Biochemist: The target is a TrmB family transcriptional regulator from an unclassified Halorussus, with this sequence: MVDTDNQEQAAGLLQQLGLKEYEARCFVALTRKATATAKEISEIADVPRTRVYDAIRVLEAQGLVEIQHTNPRQYRAVPSTRPPRPSVGSTNPAWTNFERP

The starting minibinder is: PSEIERRLESMSPEEVLELLERLAAAAKDRGYPEAARAIEAFYEVFREALDGGYASSGLLRIAKKVALEALRELQ

In silico complex, binder last:
């Protein structure tokens, strides 16, 4: 039984739920570490590093990932005890589009 | 929203994890081994994140969607 196979199966489920392939693979990779750099995400997810940035932007827009402004920059899945960061003002539609009726 | 969706919304991460384990077993028992394997794989990803203390609110929402879809298919 291979860890890579588990990652692929989990990513496949996420794609059935609406994430694109690289988005799903990057998100699964982030569930394996507390934080990760773009390089680490690329290695774990087997996604070209140049494609990682776009995938992370999508995940961040949906409230699934946050950026830690360290040097080098790190990323982590938003903690379960903290809600996705809402926009200042009256709306926060980007993170709520993952919720479906 | 269905009664099932309401129940899932209130479930803790640990309750969702237990549900996924049961759903994988049920899928296997009903002759859906590919679905069972997929649910088991996601279960392991979710369990690892919970054990490590970094399960996200987004991962929990996704886990609930996985459980919901499995429940719908097994009915």

All structures and binding effects here are computed rather than measured, and may be mistaken.

Is the binder's E69R mutant worth pursuing for binding?

Structural biologist: Not for binding, which is predicted to be about unchanged. In helix 4, E69 only grazes the target's L17. Arginine lies against target Q16 and L17 and hydrogen-bonds to the Q16 backbone, but these contacts bring no clear benefit. The starting design remains the running best.

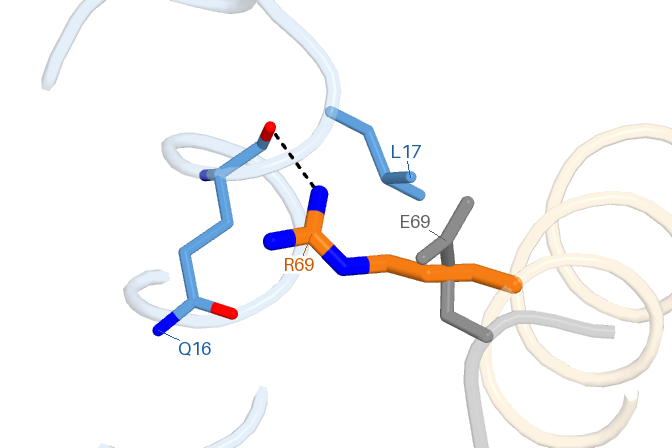
E69R, with the old side chain in gray, the new one in orange and target Q16 and L17 in blue. Each close-up shows one of several predicted models, with close polar atoms joined by dashes; the text follows the consensus of the predictions, so the two can differ.

Biochemist: Is V66Y an improvement or a regression over the running best?

Structural biologist: A predicted regression. V66, in helix 4, rests against target L13, and with tyrosine there is no reliable binding arrangement. The large ring probably needs more room than this hydrophobic contact allows.

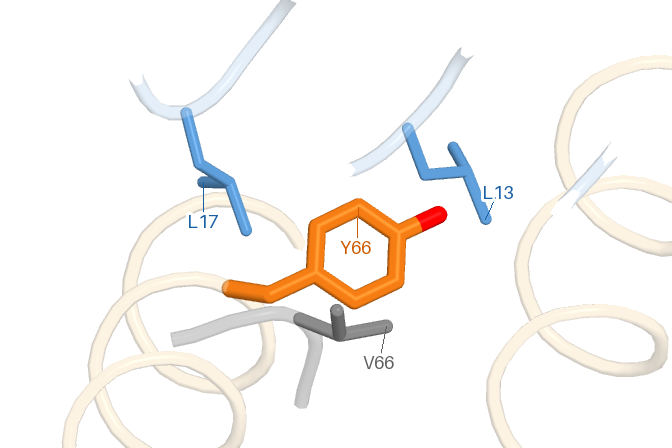
V66Y with target L13 and L17.

Biochemist: Does L59Y make this a better or a worse binder?

Structural biologist: A worse binder, by prediction. L59 in helix 4 meets target F27 and T31, whereas the mutant's placement is uncertain. A rigid ring with a polar tip may fit that surface less well than leucine.

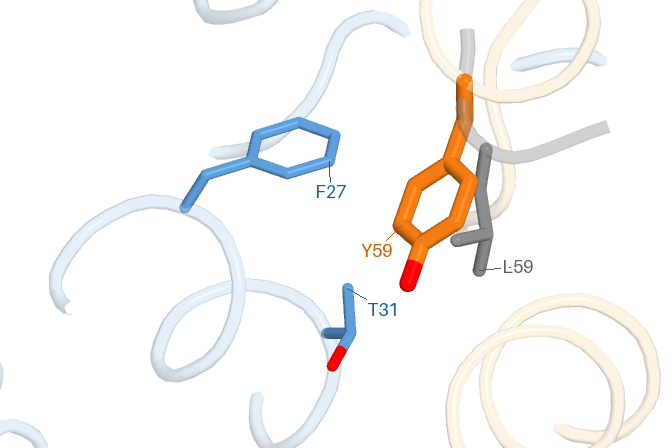
L59Y with target F27 and T31.

Biochemist: Does A41V favour binding or disfavour it?

Structural biologist: It is predicted to disfavour it. A41 in helix 3 sits against target N6 and Q9, and the valine mutant finds no convincing fit. The helices may approach too closely here for a branched side chain.

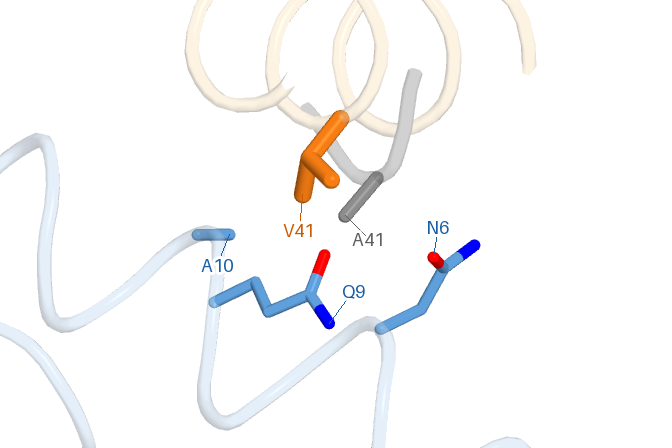
A41V with target N6, Q9 and A10.

Biochemist: Is A38D with A41S worth pursuing?

Structural biologist: No, it is expected to bind worse. In helix 3, A38 contacts target L13 and A41 contacts target N6 and Q9; the mutant has no dependable placement. Burying aspartate's charge against leucine could be costly, though I cannot separate that from the serine's effect.

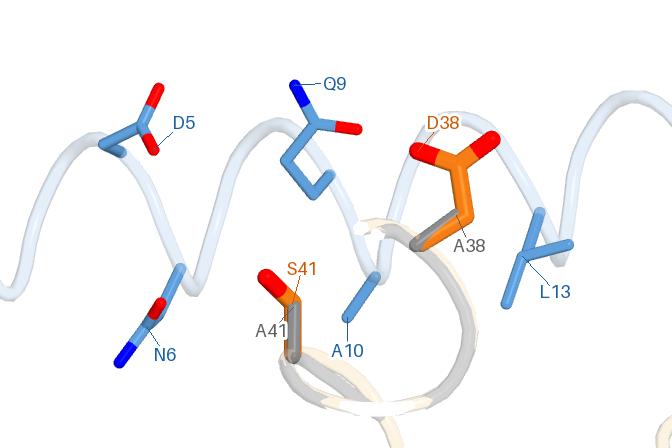
A38D and A41S laid onto the earlier design's pose, with target D5, N6, Q9, A10 and L13.

Biochemist: Is A38R with E48M an improvement or a regression?

Structural biologist: A regression in predicted binding, with no well-defined complex. Within helix 3, a long, charged side chain replaces the methyl facing target L13, and methionine cannot keep E48's salt bridge to target R32. Either substitution could be responsible.

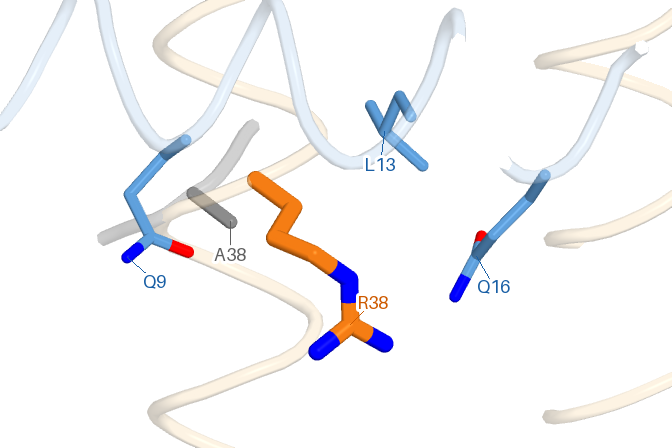
A38R with target Q9, L13 and Q16.

Biochemist: Do A38T and V45K together make a better or a worse binder?

Structural biologist: A far worse one, as modelled. A38 lies against target L13, while V45, further along helix 3, brushes target A10, V28 and T31. The mutant cannot be placed reliably. Threonine may crowd the leucine, and lysine may bring charge into largely nonpolar surroundings.

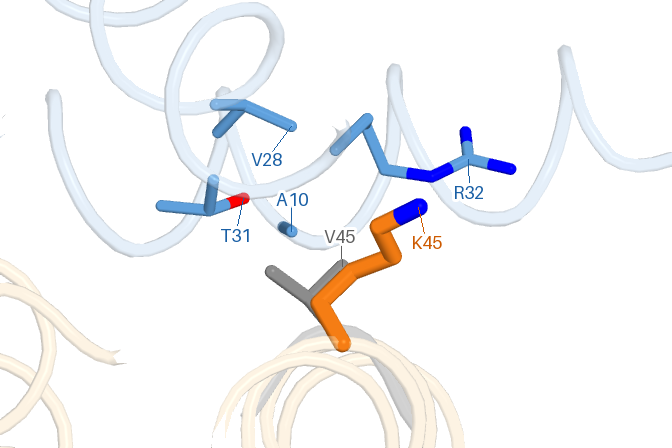
V45K laid onto the earlier design's pose, with target A10, V28, T31 and R32.

Biochemist: Does A41P favour binding or disfavour it?

Structural biologist: It disfavours it in the predictions. Alanine's fit against target N6 and Q9 gives way to an uncertain arrangement. Proline lacks the backbone NH that sustains a helix, so it may distort helix 3. Together with the valine result, this suggests a need for a small, helix-friendly residue.

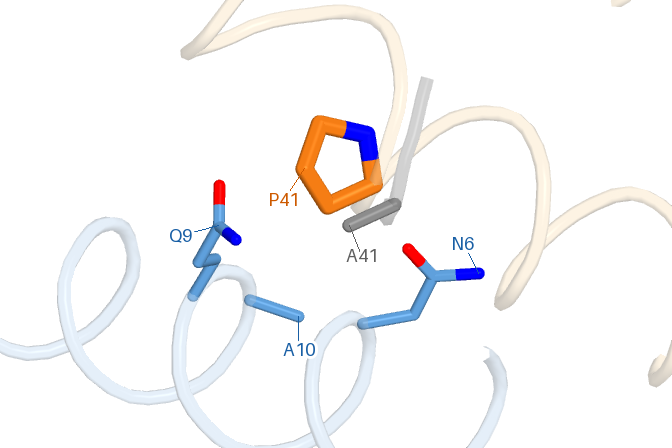
A41P with target N6, Q9 and A10.

Biochemist: Is V66L worth pursuing?

Structural biologist: No, its predicted binding is worse, so the starting design still stands. Leucine is hydrophobic, like the valine against target L13, yet no trustworthy complex emerges. Since tyrosine also fares worse, size and shape probably matter here.

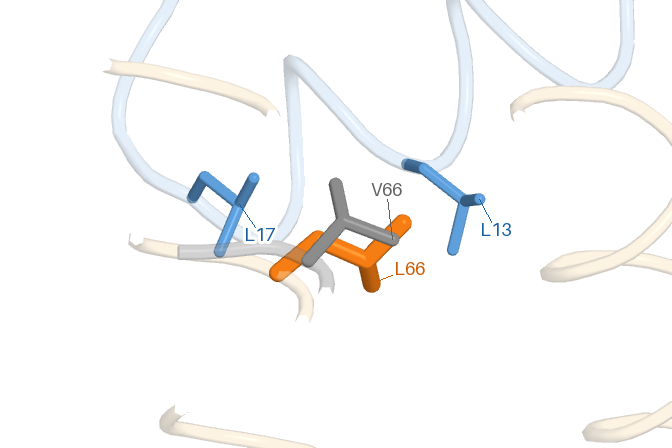
V66L with target L13 and L17.

Biochemist: Is G58A with I62V an improvement or a regression?

Structural biologist: A large predicted improvement, and it becomes the running best. In helix 4, G58 hardly reaches target F27 and L64. Alanine nestles against both and against target V78, with which it also forms a backbone hydrogen bond. Binder position 62 keeps target F27 and trades L14 for W95. Elsewhere, binder A55 loses its backbone-to-backbone bond with target S80, and binder L59 loses its packing against F27.

Alanine may fill a hydrophobic gap and steady the helix, while the shorter valine may let it settle, but neither substitution can be credited alone.

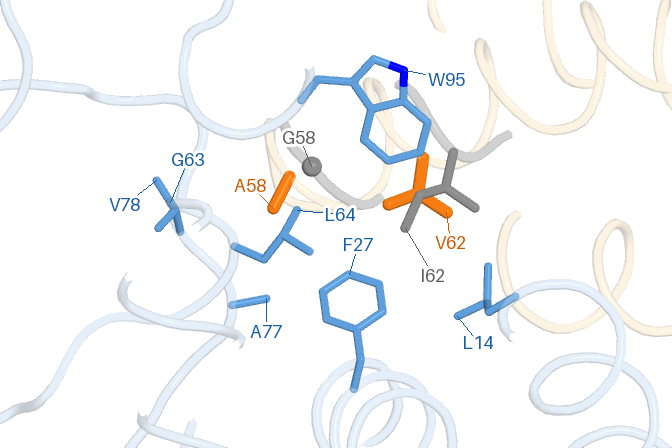
G58A and I62V with target L14, F27, L64, V78 and W95.

Biochemist: Does S57P turn that design into a better or a worse binder?

Structural biologist: A far worse binder is predicted. At the start of helix 4, S57 hydrogen-bonds to the backbone of target V78 and P79. Proline holds no lasting contact, plausibly because it has neither an NH nor a hydroxyl to donate a bond. Binder A58 also loses target F27. Binder V45 and L59 gain packing against target T31 and F27, respectively, without making up the loss.

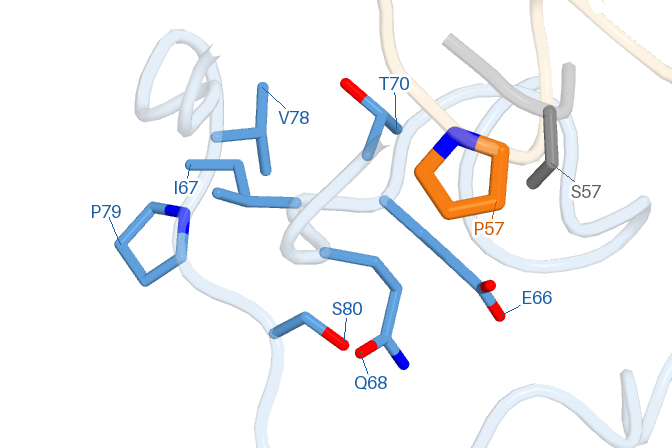
S57P with target V78, P79 and S80.

Biochemist: Does A41V with S57E favour binding or disfavour it?

Structural biologist: It strongly disfavours predicted binding, leaving the complex ill-defined. Valine, facing target N6 and Q9, is already unfavourable alone in the starting design. Glutamate may also disturb the close approach that lets serine bond to target V78 and P79, but its share is unknown.

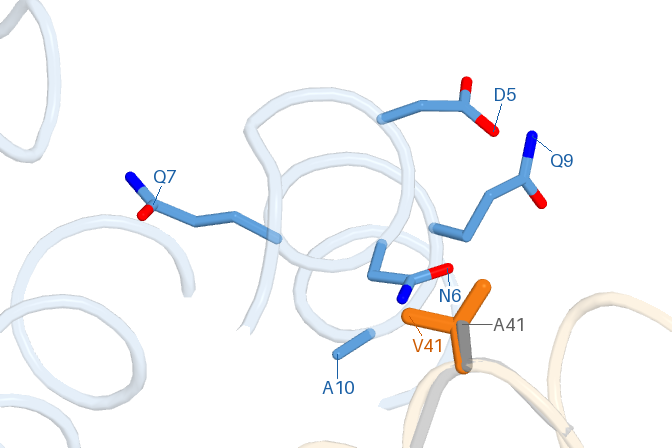
A41V laid onto the earlier design's pose, with target N6, Q9 and A10.

Biochemist: Is S57L with A58I worth pursuing?

Structural biologist: No, it is expected to bind far worse. Binder S57 and A58 both bond to the backbone of target V78, and the alanine also fits against target F27 and L64. The mutant has no credible placement. Bulkier side chains could hold the backbones apart, though either substitution might dominate.

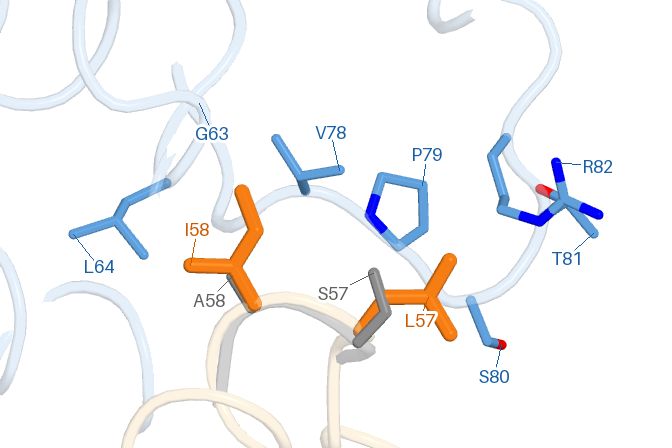
S57L and A58I laid onto the earlier design's pose, with target L64, V78, P79 and S80.

Biochemist: Is F42M with V45F an improvement or a regression?

Structural biologist: A large regression in computed binding. In helix 3 of the running best, F42 meets target L13 and V45 meets target V2; where the mutant sits is unclear. Both replacements are hydrophobic, so moving the aromatic bulk along the helix may spoil the match in shape.

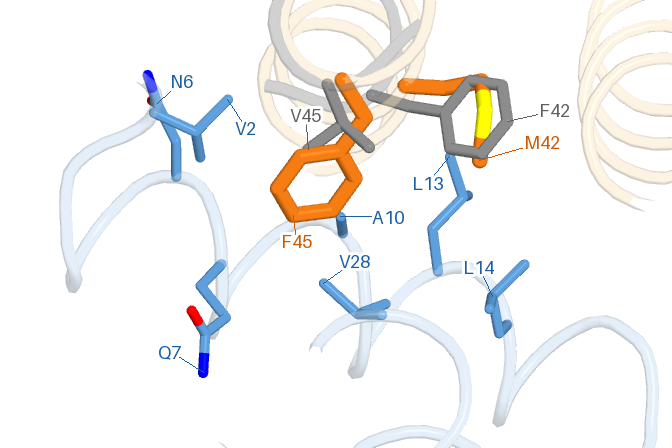
F42M and V45F laid onto the earlier design's pose, with target V2, A10, L13 and V28.

Biochemist: Do R37L and E44D make a better or a worse binder?

Structural biologist: A worse one, by prediction. In helix 3, R37 leans on target Q9, whereas leucine makes no consistent contact. E44 only skims target V2 and N6, and aspartate gains a hydrogen bond to N6. Binder E5, K64 and L68 also pick up target F98. Losing arginine beside a polar patch may outweigh these gains, but the contacts do not settle it.

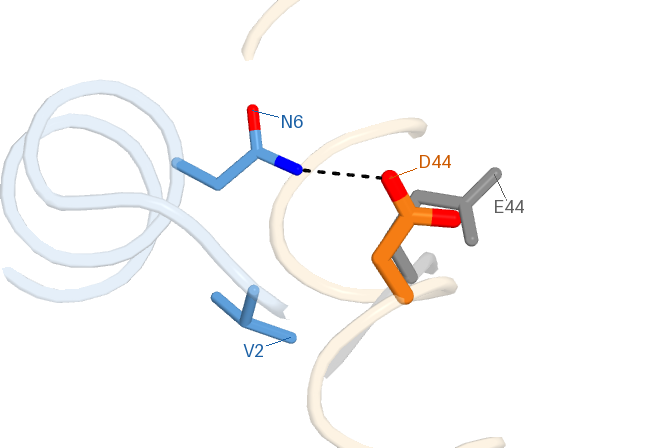
E44D with target V2 and N6.

Biochemist: Does Y54R favour binding or disfavour it?

Structural biologist: It is predicted to favour it greatly, and it joins G58A and I62V in the running best. Y54, in the loop before helix 4, rests against target R32. Arginine extends along target R32, K33 and A34 and hydrogen-bonds to the backbone of T31. Its reach and ability to donate to a carbonyl probably suit this spot, despite the positive charges nearby. Binder R37 also gains a hydrogen bond to target N6, and binder V45 gains packing against target A10 and T31.

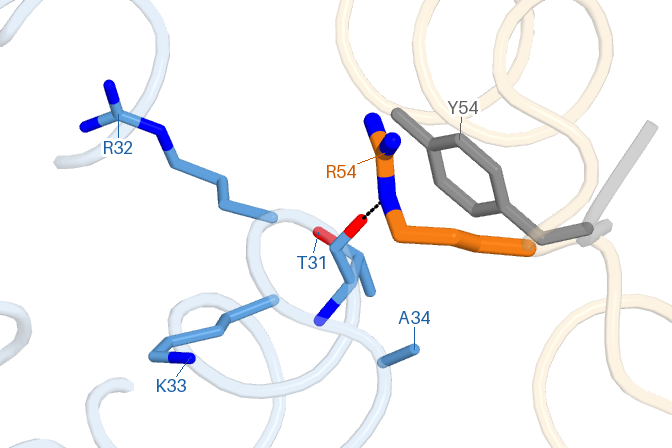
Y54R with target T31, R32, K33 and A34.

Biochemist: Is K28E with S57G worth pursuing?

Structural biologist: Not for binding; it is predicted to be comparable, so the running best stays. Binder position 28, in helix 2, has no persistent target contact with either residue. Glycine lacks serine's hydroxyl but bonds through its backbone to target V78 and P79. The binder shifts, and its V45 gains contact with target N6. This suggests that backbone access matters more at position 57 than the hydroxyl.

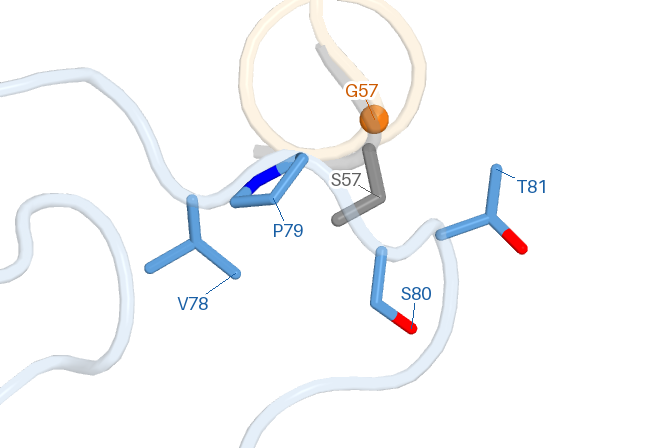
S57G with target V78, P79, S80 and T81.

Biochemist: Which design is best overall?

Structural biologist: The one carrying Y54R, G58A and I62V. It is predicted to bind far better than the start, with a confidently modelled interface. Its sequence is: PSEIERRLESMSPEEVLELLERLAAAAKDRGYPEAARAIEAFYEVFREALDGGRASSALLRVAKKVALEALRELQ

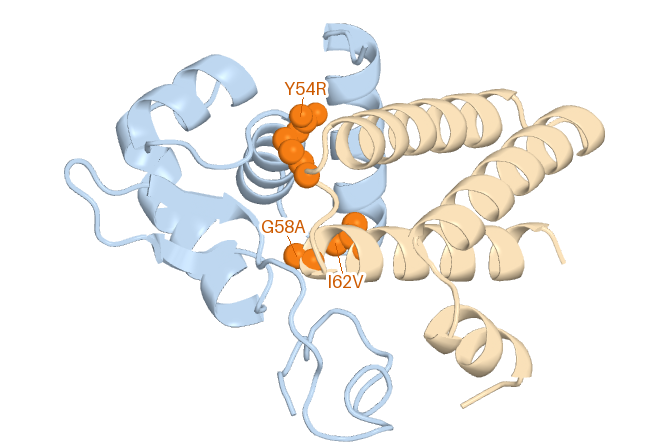
The whole final complex, with the target in pale blue, the binder in pale orange and the side chains that differ from the start as orange spheres.

Biochemist: What does this target want from a binder?

Structural biologist: The predictions favour compact hydrophobic side chains along binder helix 4: A58 against target F27, L64 and V78, L59 and V62 against target F27, and V66 against target L13 and L17. The support for A58 and V62 comes as a pair. On helix 3, they favour keeping A38 and A41 small, with F42 and V45 supplying nonpolar packing around target A10.

Polar contacts complete the modelled interface. Binder R37 forms a salt bridge with target D5 and a hydrogen bond with N6. A long donor, arginine, at binder position 54 reaches the backbone of target T31, while serine at 57, or apparently glycine, bonds to the backbone of target V78 and P79.

The predictions argue against proline at binder positions 41 and 57 and extra bulk at 41, 59 and 66. More tentatively, because the evidence comes from paired substitutions, they also discourage large or charged replacements at 38, 45 and 57, and a bulky one at 58.